The starting design is a 70-residue helical minibinder that rests its second and third helices against an archaeal thioredoxin family protein.

Target sequence: MRRGMAESIEPGTTAPEFNLPNANDGSGGTQVSLSQTLGDKGGVIMFTCNHCPYVVGSEGRIEEIAEKSRKSGLGFVGINSNDPVKYEADSWDNMVKRAKRGMTYPYLHDEDQIVATSYGAERTPEFYLVSSSGVIVYRGRMDDSPRDPSHATTTDLSDAIDEYINGREISNPRTQSIGCSVKWKI

Starting binder: QFDPQEAYREAFGALERALKAKNGAEALKIYDKYYQQIQRDMAELYEQGEFEKLEQADAMHAEMQERARQ

The two are predicted to dock like this:
Amino acid sequence: MRRGMAESIEPGTTAPEFNLPNANDGSGGTQVSLSQTLGDKGGVIMFTCNHCPYVVGSEGRIEEIAEKSRKSGLGFVGINSNDPVKYEADSWDNMVKRAKRGMTYPYLHDEDQIVATSYGAERTPEFYLVSSSGVIVYRGRMDDSPRDPSHATTTDLSDAIDEYINGREISNPRTQSIGCSVKWKI
Amino acid sequence: QFDPQEAYREAFGALERALKAKNGAEALKIYDKYYQQIQRDMAELYEQGEFEKLEQADAMHAEMQERARQ
Repeated sequence: MRRGMAESIEPGTTAPEFNLPNANDGSGGTQVSLSQTLGDKGGVIMFTCNHCPYVVGSEGRIEEIAEKSRKSGLGFVGINSNDPVKYEADSWDNMVKRAKRGMTYPYLHDEDQIVATSYGAERTPEFYLVSSSGVIVYRGRMDDSPRDPSHATTTDLSDAIDEYINGREISNPRTQSIGCSVKWKI
Repeated sequence: QFDPQEAYREAFGALERALKAKNGAEALKIYDKYYQQIQRDMAELYEQGEFEKLEQADAMHAEMQERARQ
């Protein structure tokens, strides 16, 4: 498998399209597309999963950044691209169960992994900030300390959101994602 | 003290033998046998704050997956 030509899916490029089923349909309906995700100022796309320790351990902070995004006029969606057969915890049924436990954002199922491939997604969690015109303006991690926020020396995604919504150039548009690898079908 | 290199040595040895024999079905069987253990080990390493070992385990998991896809 080509890794989605990761060098060509960097800040400055057009975000690939998607239209995916949503396991959290009370937030955004039964299918959610890229265009529906973008608010009047853009949106945040998070590649995520049900079982990655980095995602599970930071869910509270993920909910905070999702709320910040929405308050800033940005959409926010999570996309689960892990193999749902090998990793039953990432199955549709388990995505629905997790979403019912208070998840505040659309939770999209990229079952055939086409969306993760087209984005060059490598980690969970991994974040893309996309402008209202569909251009990726930030790619990377939420912060540099996924386990312990008191040890964070950066607040990368939050800073990128602030810079973007205030019309500034994003000072650090690409960071190394911290998380587990996406679980590809064999 | 948990060490991913030691813990998964048998799996990688078996996988290497299957690949030398060009036996893709056996390579997949080895992957099927070990992937849940690796996932459980990663969750424990995260809870213990052993992030360097966690990164090693994840990298070995990804490599095992890549080899099994051949």

Binder helix 2 runs from target I186, past the target loop carrying K86 and Y87, to the target helix carrying P53 and Y54. Binder helix 3 lies along the target loop from C180 to I186. Every structure and every effect on binding described here comes from computational prediction, not from measurement. Each round makes one or more swaps in the best design so far and is judged against it.

## Round 1: A14V

What does the swap A14V do in helix 1?

Prediction: It is expected to reduce affinity. Binder A14 has no steady contact with the target, and the variant cannot be placed reliably, so contacts do not explain the result. Valine suits helices less well than alanine and may unsettle the binder itself.

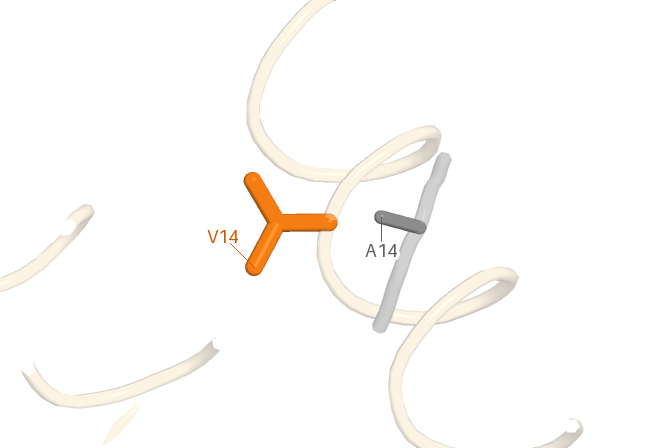
A14V laid onto the earlier pose, with the old side chain gray and the new one orange; target residues, blue in other close-ups, are too distant to be drawn. The close-ups each come from a single predicted structure, whose polar contacts are dashed; the text follows the consensus of the predictions, so the two can differ.

## Round 2: D32A

How does D32A, in helix 2, affect binding?

Prediction: Binding is predicted to weaken. Binder D32 forms a salt bridge with target K86, and alanine has no charge to offer the lysine. Losing that pair is the likely cause, though the variant's position on the target is uncertain.

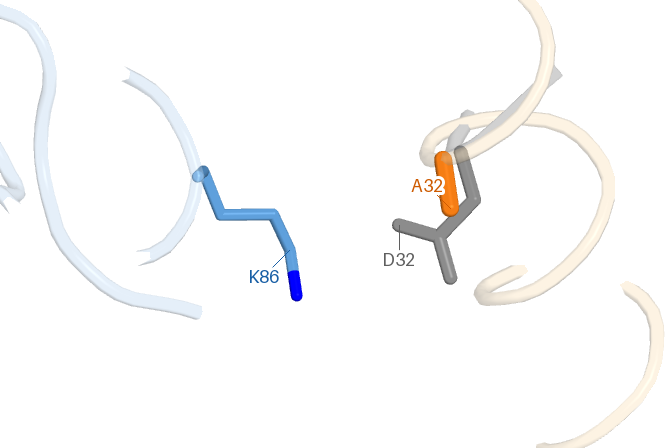
D32A beside target K86.

## Round 3: D32E and A62L

What if D32E in helix 2 is paired with A62L in helix 3?

Prediction: The pair is expected to reduce affinity, and no dependable arrangement of the complex emerges. Glutamate keeps the charge that pairs with target K86 but holds it farther out. Leucine adds bulk where binder A62 only grazes target S181. Either could spoil the fit.

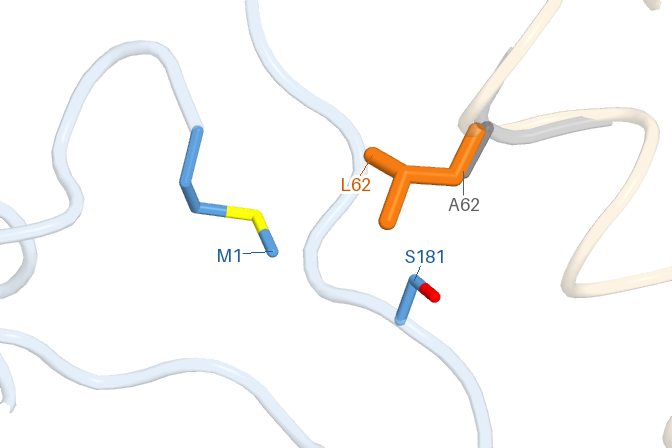
A62L with target M1 and S181.

## Round 4: L54Q

What follows from L54Q in helix 3?

Prediction: This swap is predicted to weaken binding greatly. Binder L54 lies against target Y54, whereas the variant finds no clear seat. A polar amide is probably a poor substitute for leucine's hydrophobic surface beside an aromatic ring.

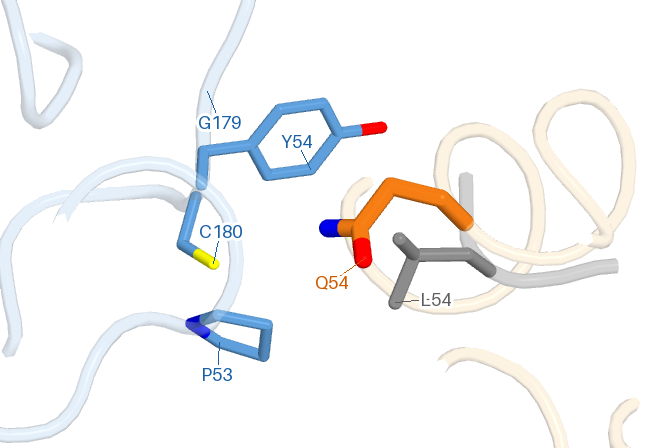
L54Q laid onto the earlier pose, with target P53, Y54, G179 and C180.

## Round 5: Y46L and F51Y

How do Y46L in helix 2 and F51Y in helix 3 fare together?

Prediction: They are expected to reduce affinity. Binder Y46 covers target P53, Y54 and G57, and binder F51 leans on target R147. Leucine may cover less of that surface, or the added hydroxyl may fit poorly, but the variant's contacts are too uncertain to tell.

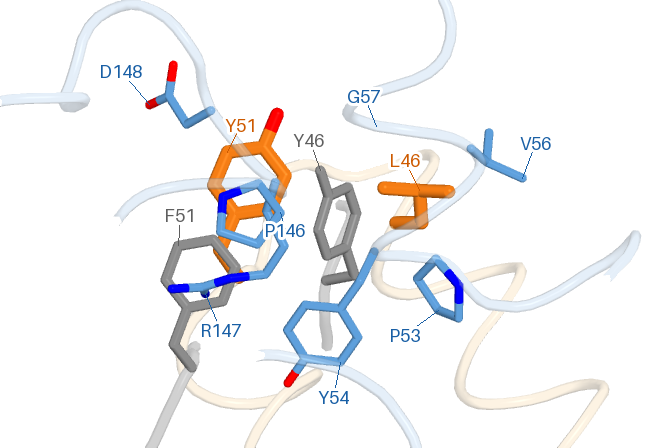
Y46L and F51Y among target P53, Y54, G57, P146 and R147.

## Round 6: H61Y

What happens with H61Y in helix 3?

Prediction: Weaker binding is predicted. Binder H61 hydrogen-bonds to target Y87 and nestles against both it and target K183. The longer tyrosine may not reproduce that geometry, although the modelled complex is too doubtful to confirm this.

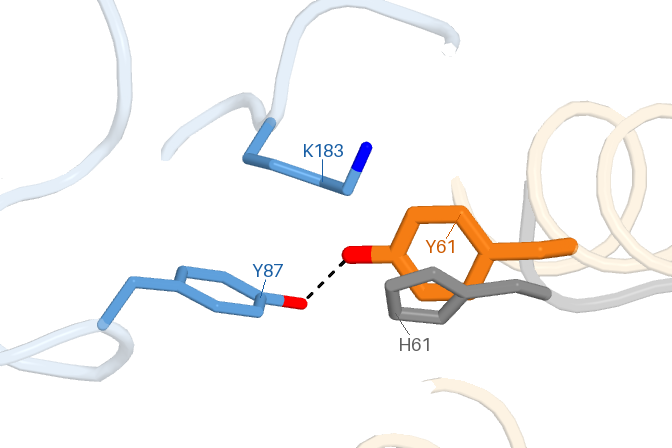
H61Y with target Y87 and K183.

## Round 7: E55A and R69D

What comes of making both E55A and R69D in helix 3?

Prediction: Affinity is expected to fall sharply, and the variant has no convincing placement. Alanine cannot make the hydrogen bond from binder E55 to target Y54. Aspartate shortens the side chain resting on target I186 and reverses its charge. The two effects cannot be separated here.

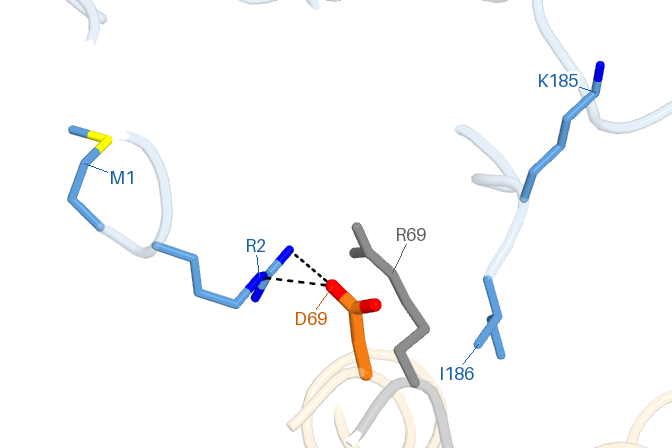
R69D with target M1, R2, K185 and I186.

## Round 8: D58A and R69L

How does the design respond to D58A with R69L, both in helix 3?

Prediction: These swaps are predicted to weaken binding greatly. Binder D58 forms salt bridges with target R123 and K183, hydrogen-bonds to the backbone and side chain of target S181, and touches target C180. Alanine cannot sustain that polar network, but R69L, beside target I186, may also contribute. The new contacts are unresolved, and the starting design remains the best design so far.

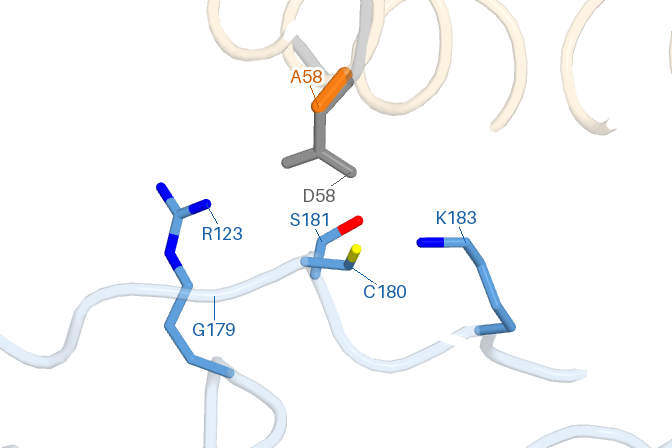
D58A laid onto the earlier pose, with target R123, C180, S181 and K183.

## Round 9: Y35R and M42Q

What do Y35R and M42Q do in helix 2?

Prediction: Together they are expected to enhance affinity greatly, and both are carried forward. Like the tyrosine, binder R35 hydrogen-bonds to the backbone of target K86 and lies against target K86 and Y87. Binder M42 rests on target C180, while its replacement only brushes target P53 and C180. Binder F51 also gains contact with target P146. These modest changes do not readily explain so large a gain, and neither swap can take sole credit.

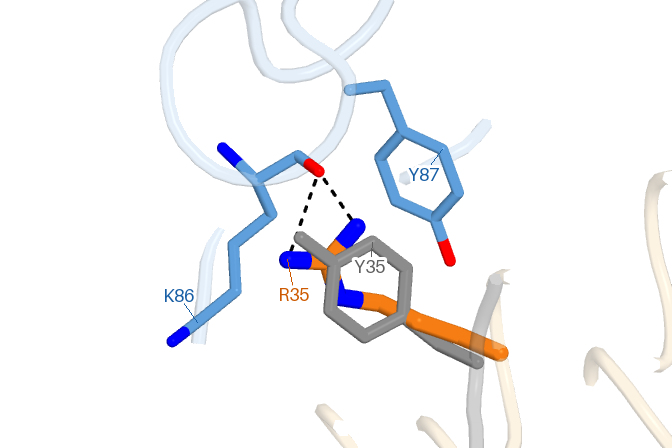
Y35R beside target K86 and Y87.

## Round 10: A43F

What is the effect of A43F in helix 2?

Prediction: It is predicted to strengthen binding greatly, and it joins the best design so far. Binder A43 hardly reaches target P53, but phenylalanine spreads across target H51, C52, P53 and V56. The ring probably buries a largely nonpolar patch that a methyl group leaves exposed.

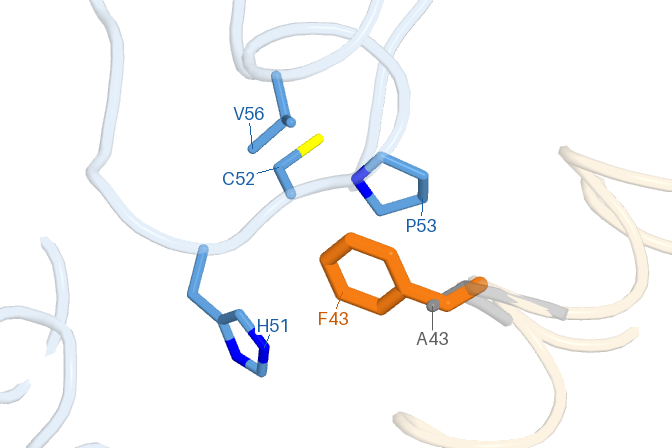
A43F with target H51, C52, P53 and V56.

## Round 11: Y31V

How does Y31V, in helix 2, compare?

Prediction: A large drop in affinity is expected. Binder Y31 hydrogen-bonds to target Y87 and touches target I186, while valine makes no lasting contact. Binder H61 also loses its hydrogen bond to target Y87, and binder D58 its packing against target C180. Some packing appears at target P53 and Y54, but apparently too little to make up for tyrosine's reach.

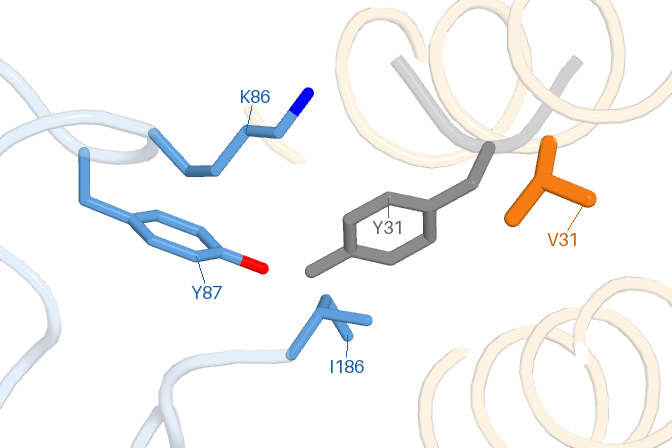
Y31V with target K86, Y87 and I186.

## Round 12: R35F

What if helix 2 takes R35F?

Prediction: The swap is predicted to weaken binding. Phenylalanine still lies against target K86 and Y87 but loses the hydrogen bond to the K86 backbone. Both arginine and tyrosine make that bond, which suggests that a donor is useful here.

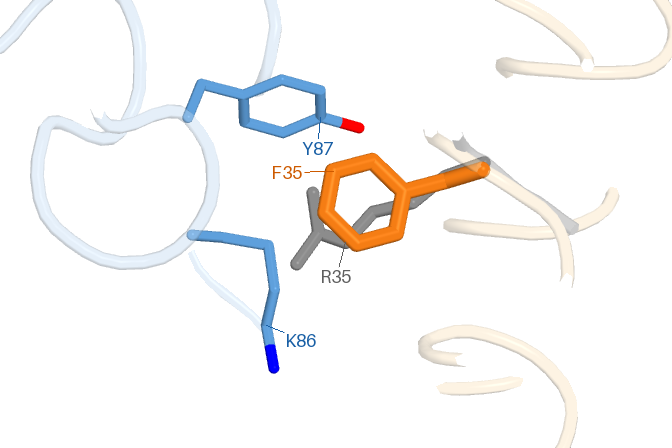
R35F beside target K86 and Y87.

## Round 13: Y46F and Q65A

What results from Y46F in helix 2 with Q65A in helix 3?

Prediction: Affinity is expected to stay about the same, and neither swap is kept. Binder F46 retains the packing against target P53, Y54, G57, P146 and R147, without the hydrogen bonds to the last two. Binder A65 gives up glutamine's packing and backbone hydrogen bond at target W184 and only skims target I186. The lost interactions appear dispensable in this combination.

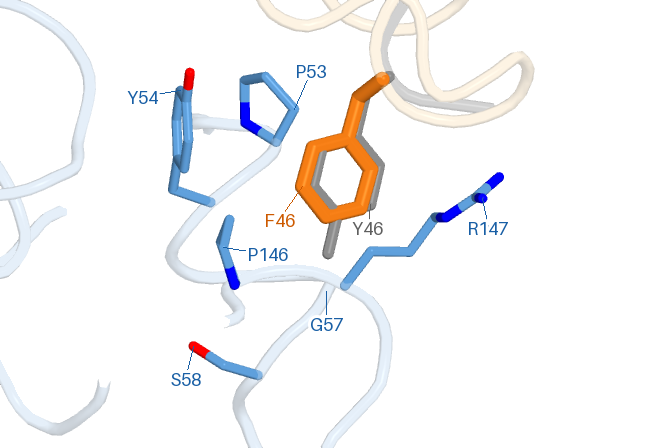
Y46F among target P53, Y54, G57, P146 and R147.

## Round 14: Y46H and L54F

How about Y46H in helix 2 with L54F in helix 3?

Prediction: Binding is predicted to weaken greatly. Of the target residues under the tyrosine, binder H46 keeps only P53. Binder F54 reaches target P53 and C180 as well as leucine's partner, target Y54. The binder shifts, its F43 leaving target H51 and C52 and its Y31 losing the hydrogen bond to target Y87. The smaller, more polar ring at 46, the extra bulk at 54, or both may drive the move.

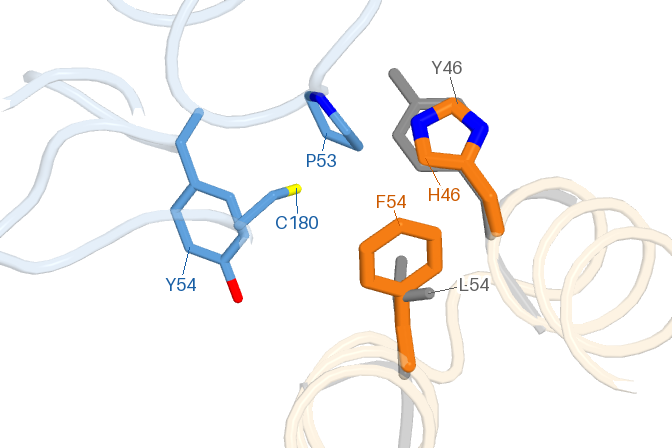
Y46H and L54F with target P53, Y54 and C180, the old binder laid onto the new pose.

## Round 15: F51V

What does F51V do in helix 3?

Prediction: It is expected to reduce affinity. Binder F51 sits against target P146 and R147, whereas valine makes only glancing contact with target Y54 and R147. Binder Y46 also loses its hydrogen bond to the target P146 backbone. Valine seems too short to engage this loop.

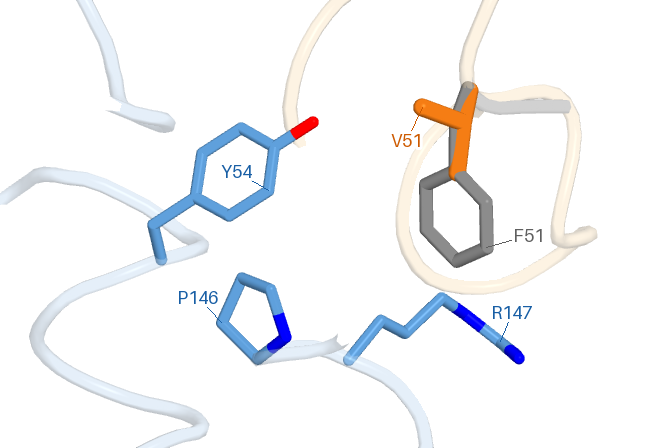
F51V with target Y54, P146 and R147.

## Round 16: Y46F and R69Q

What happens when Y46F comes with R69Q, at the end of helix 3?

Prediction: This pair is predicted to weaken binding. Binder F46 keeps its packing but loses the hydrogen bond to target P146. Binder R69 lies along target W184 and I186 and hydrogen-bonds to the target K185 backbone, while glutamine keeps only the I186 contact. Since Y46F is tolerated in round 13, R69Q is the likelier cause, though it is not tested alone.

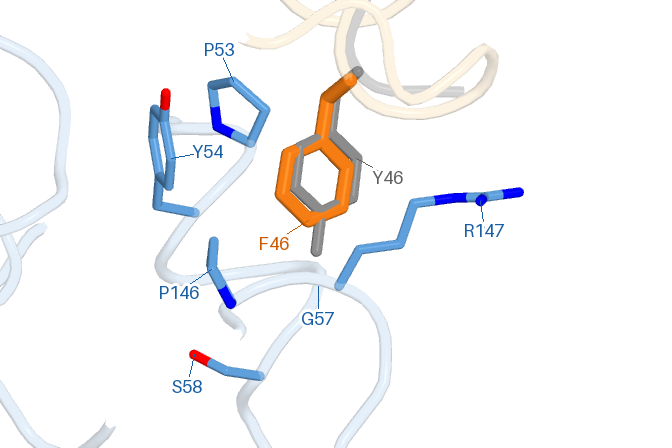
Y46F with target P53, Y54, G57, P146 and R147.

## Round 17: R69D

What does R69D do on its own?

Prediction: It is expected to reduce affinity greatly, and no trustworthy complex results. Binder R69 sits near the positive target R3, so a negative charge might seem a natural fit. Arginine's long reach to target W184, K185 and I186 probably matters more than relieving that repulsion.

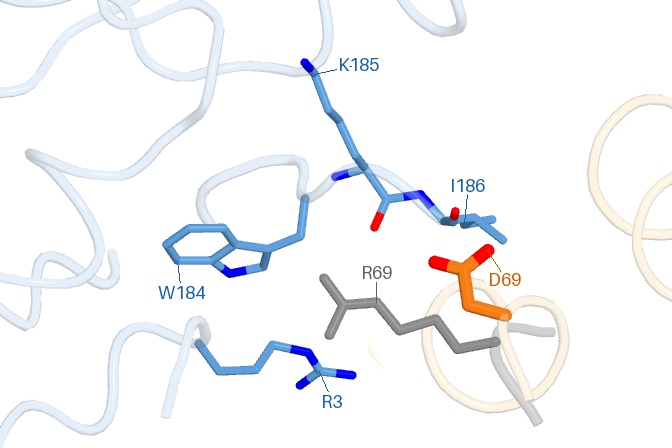
R69D laid onto the earlier pose, with target R3, W184, K185 and I186.

## Round 18: R35P and F43Y

How do R35P and F43Y fare in helix 2?

Prediction: Much weaker binding is predicted, with the binder's position left unresolved. Proline tends to break helices and cannot donate arginine's hydrogen bond to target K86. Tyrosine brings a hydroxyl to the largely nonpolar patch around target P53 and V56. Either or both could be responsible.

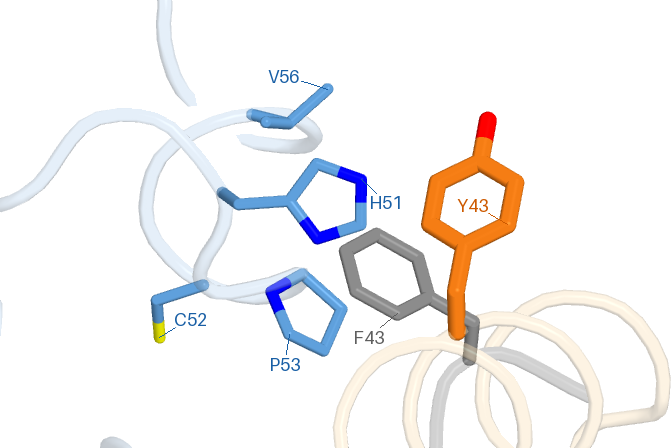
F43Y with target H51, C52, P53 and V56.

## What the target wants

The best design overall is the one from round 10. It carries Y35R, M42Q and A43F and is predicted to bind much more strongly than the start, with a confidently modelled interface.

Final binder: QFDPQEAYREAFGALERALKAKNGAEALKIYDKYRQQIQRDQFELYEQGEFEKLEQADAMHAEMQERARQ

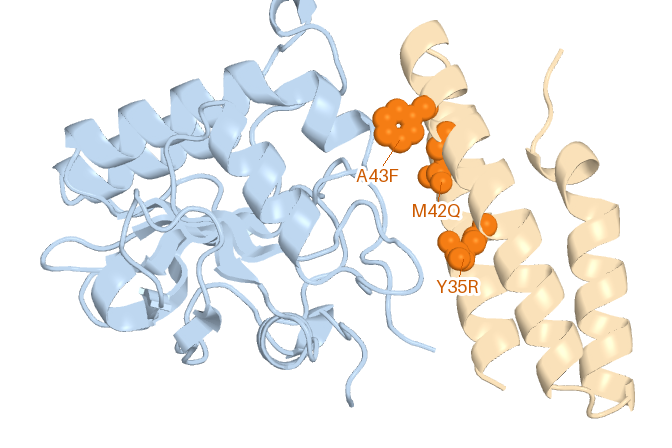
The final complex, with the target pale blue, the binder pale orange and the side chains changed by Y35R, M42Q and A43F as orange spheres.

The predictions favor broad nonpolar cover of the target surface from H51 to G57 and of its P146–R147 loop. On the binder, that means phenylalanine at 43 and 51, tyrosine or possibly phenylalanine at 46, and leucine at 54.

Around target K86 and Y87, they favor side chains that combine packing with polar bonds: binder Y31, D32, H61 and R35, the last introduced together with Q42. Along the target's C-terminal loop, they favor a long arginine at binder position 69. Binder D58, which ties into target R123 and S181, also looks worth keeping, though it is never changed alone. Binder Q65 appears more negotiable.

The predictions argue against shrinking the rings at binder positions 31 and 51, removing the charge at 32, losing the donor at 35, putting glutamine at 54, enlarging 61 to tyrosine or placing aspartate at 69. Residues that suit helices poorly also look risky, even away from the interface.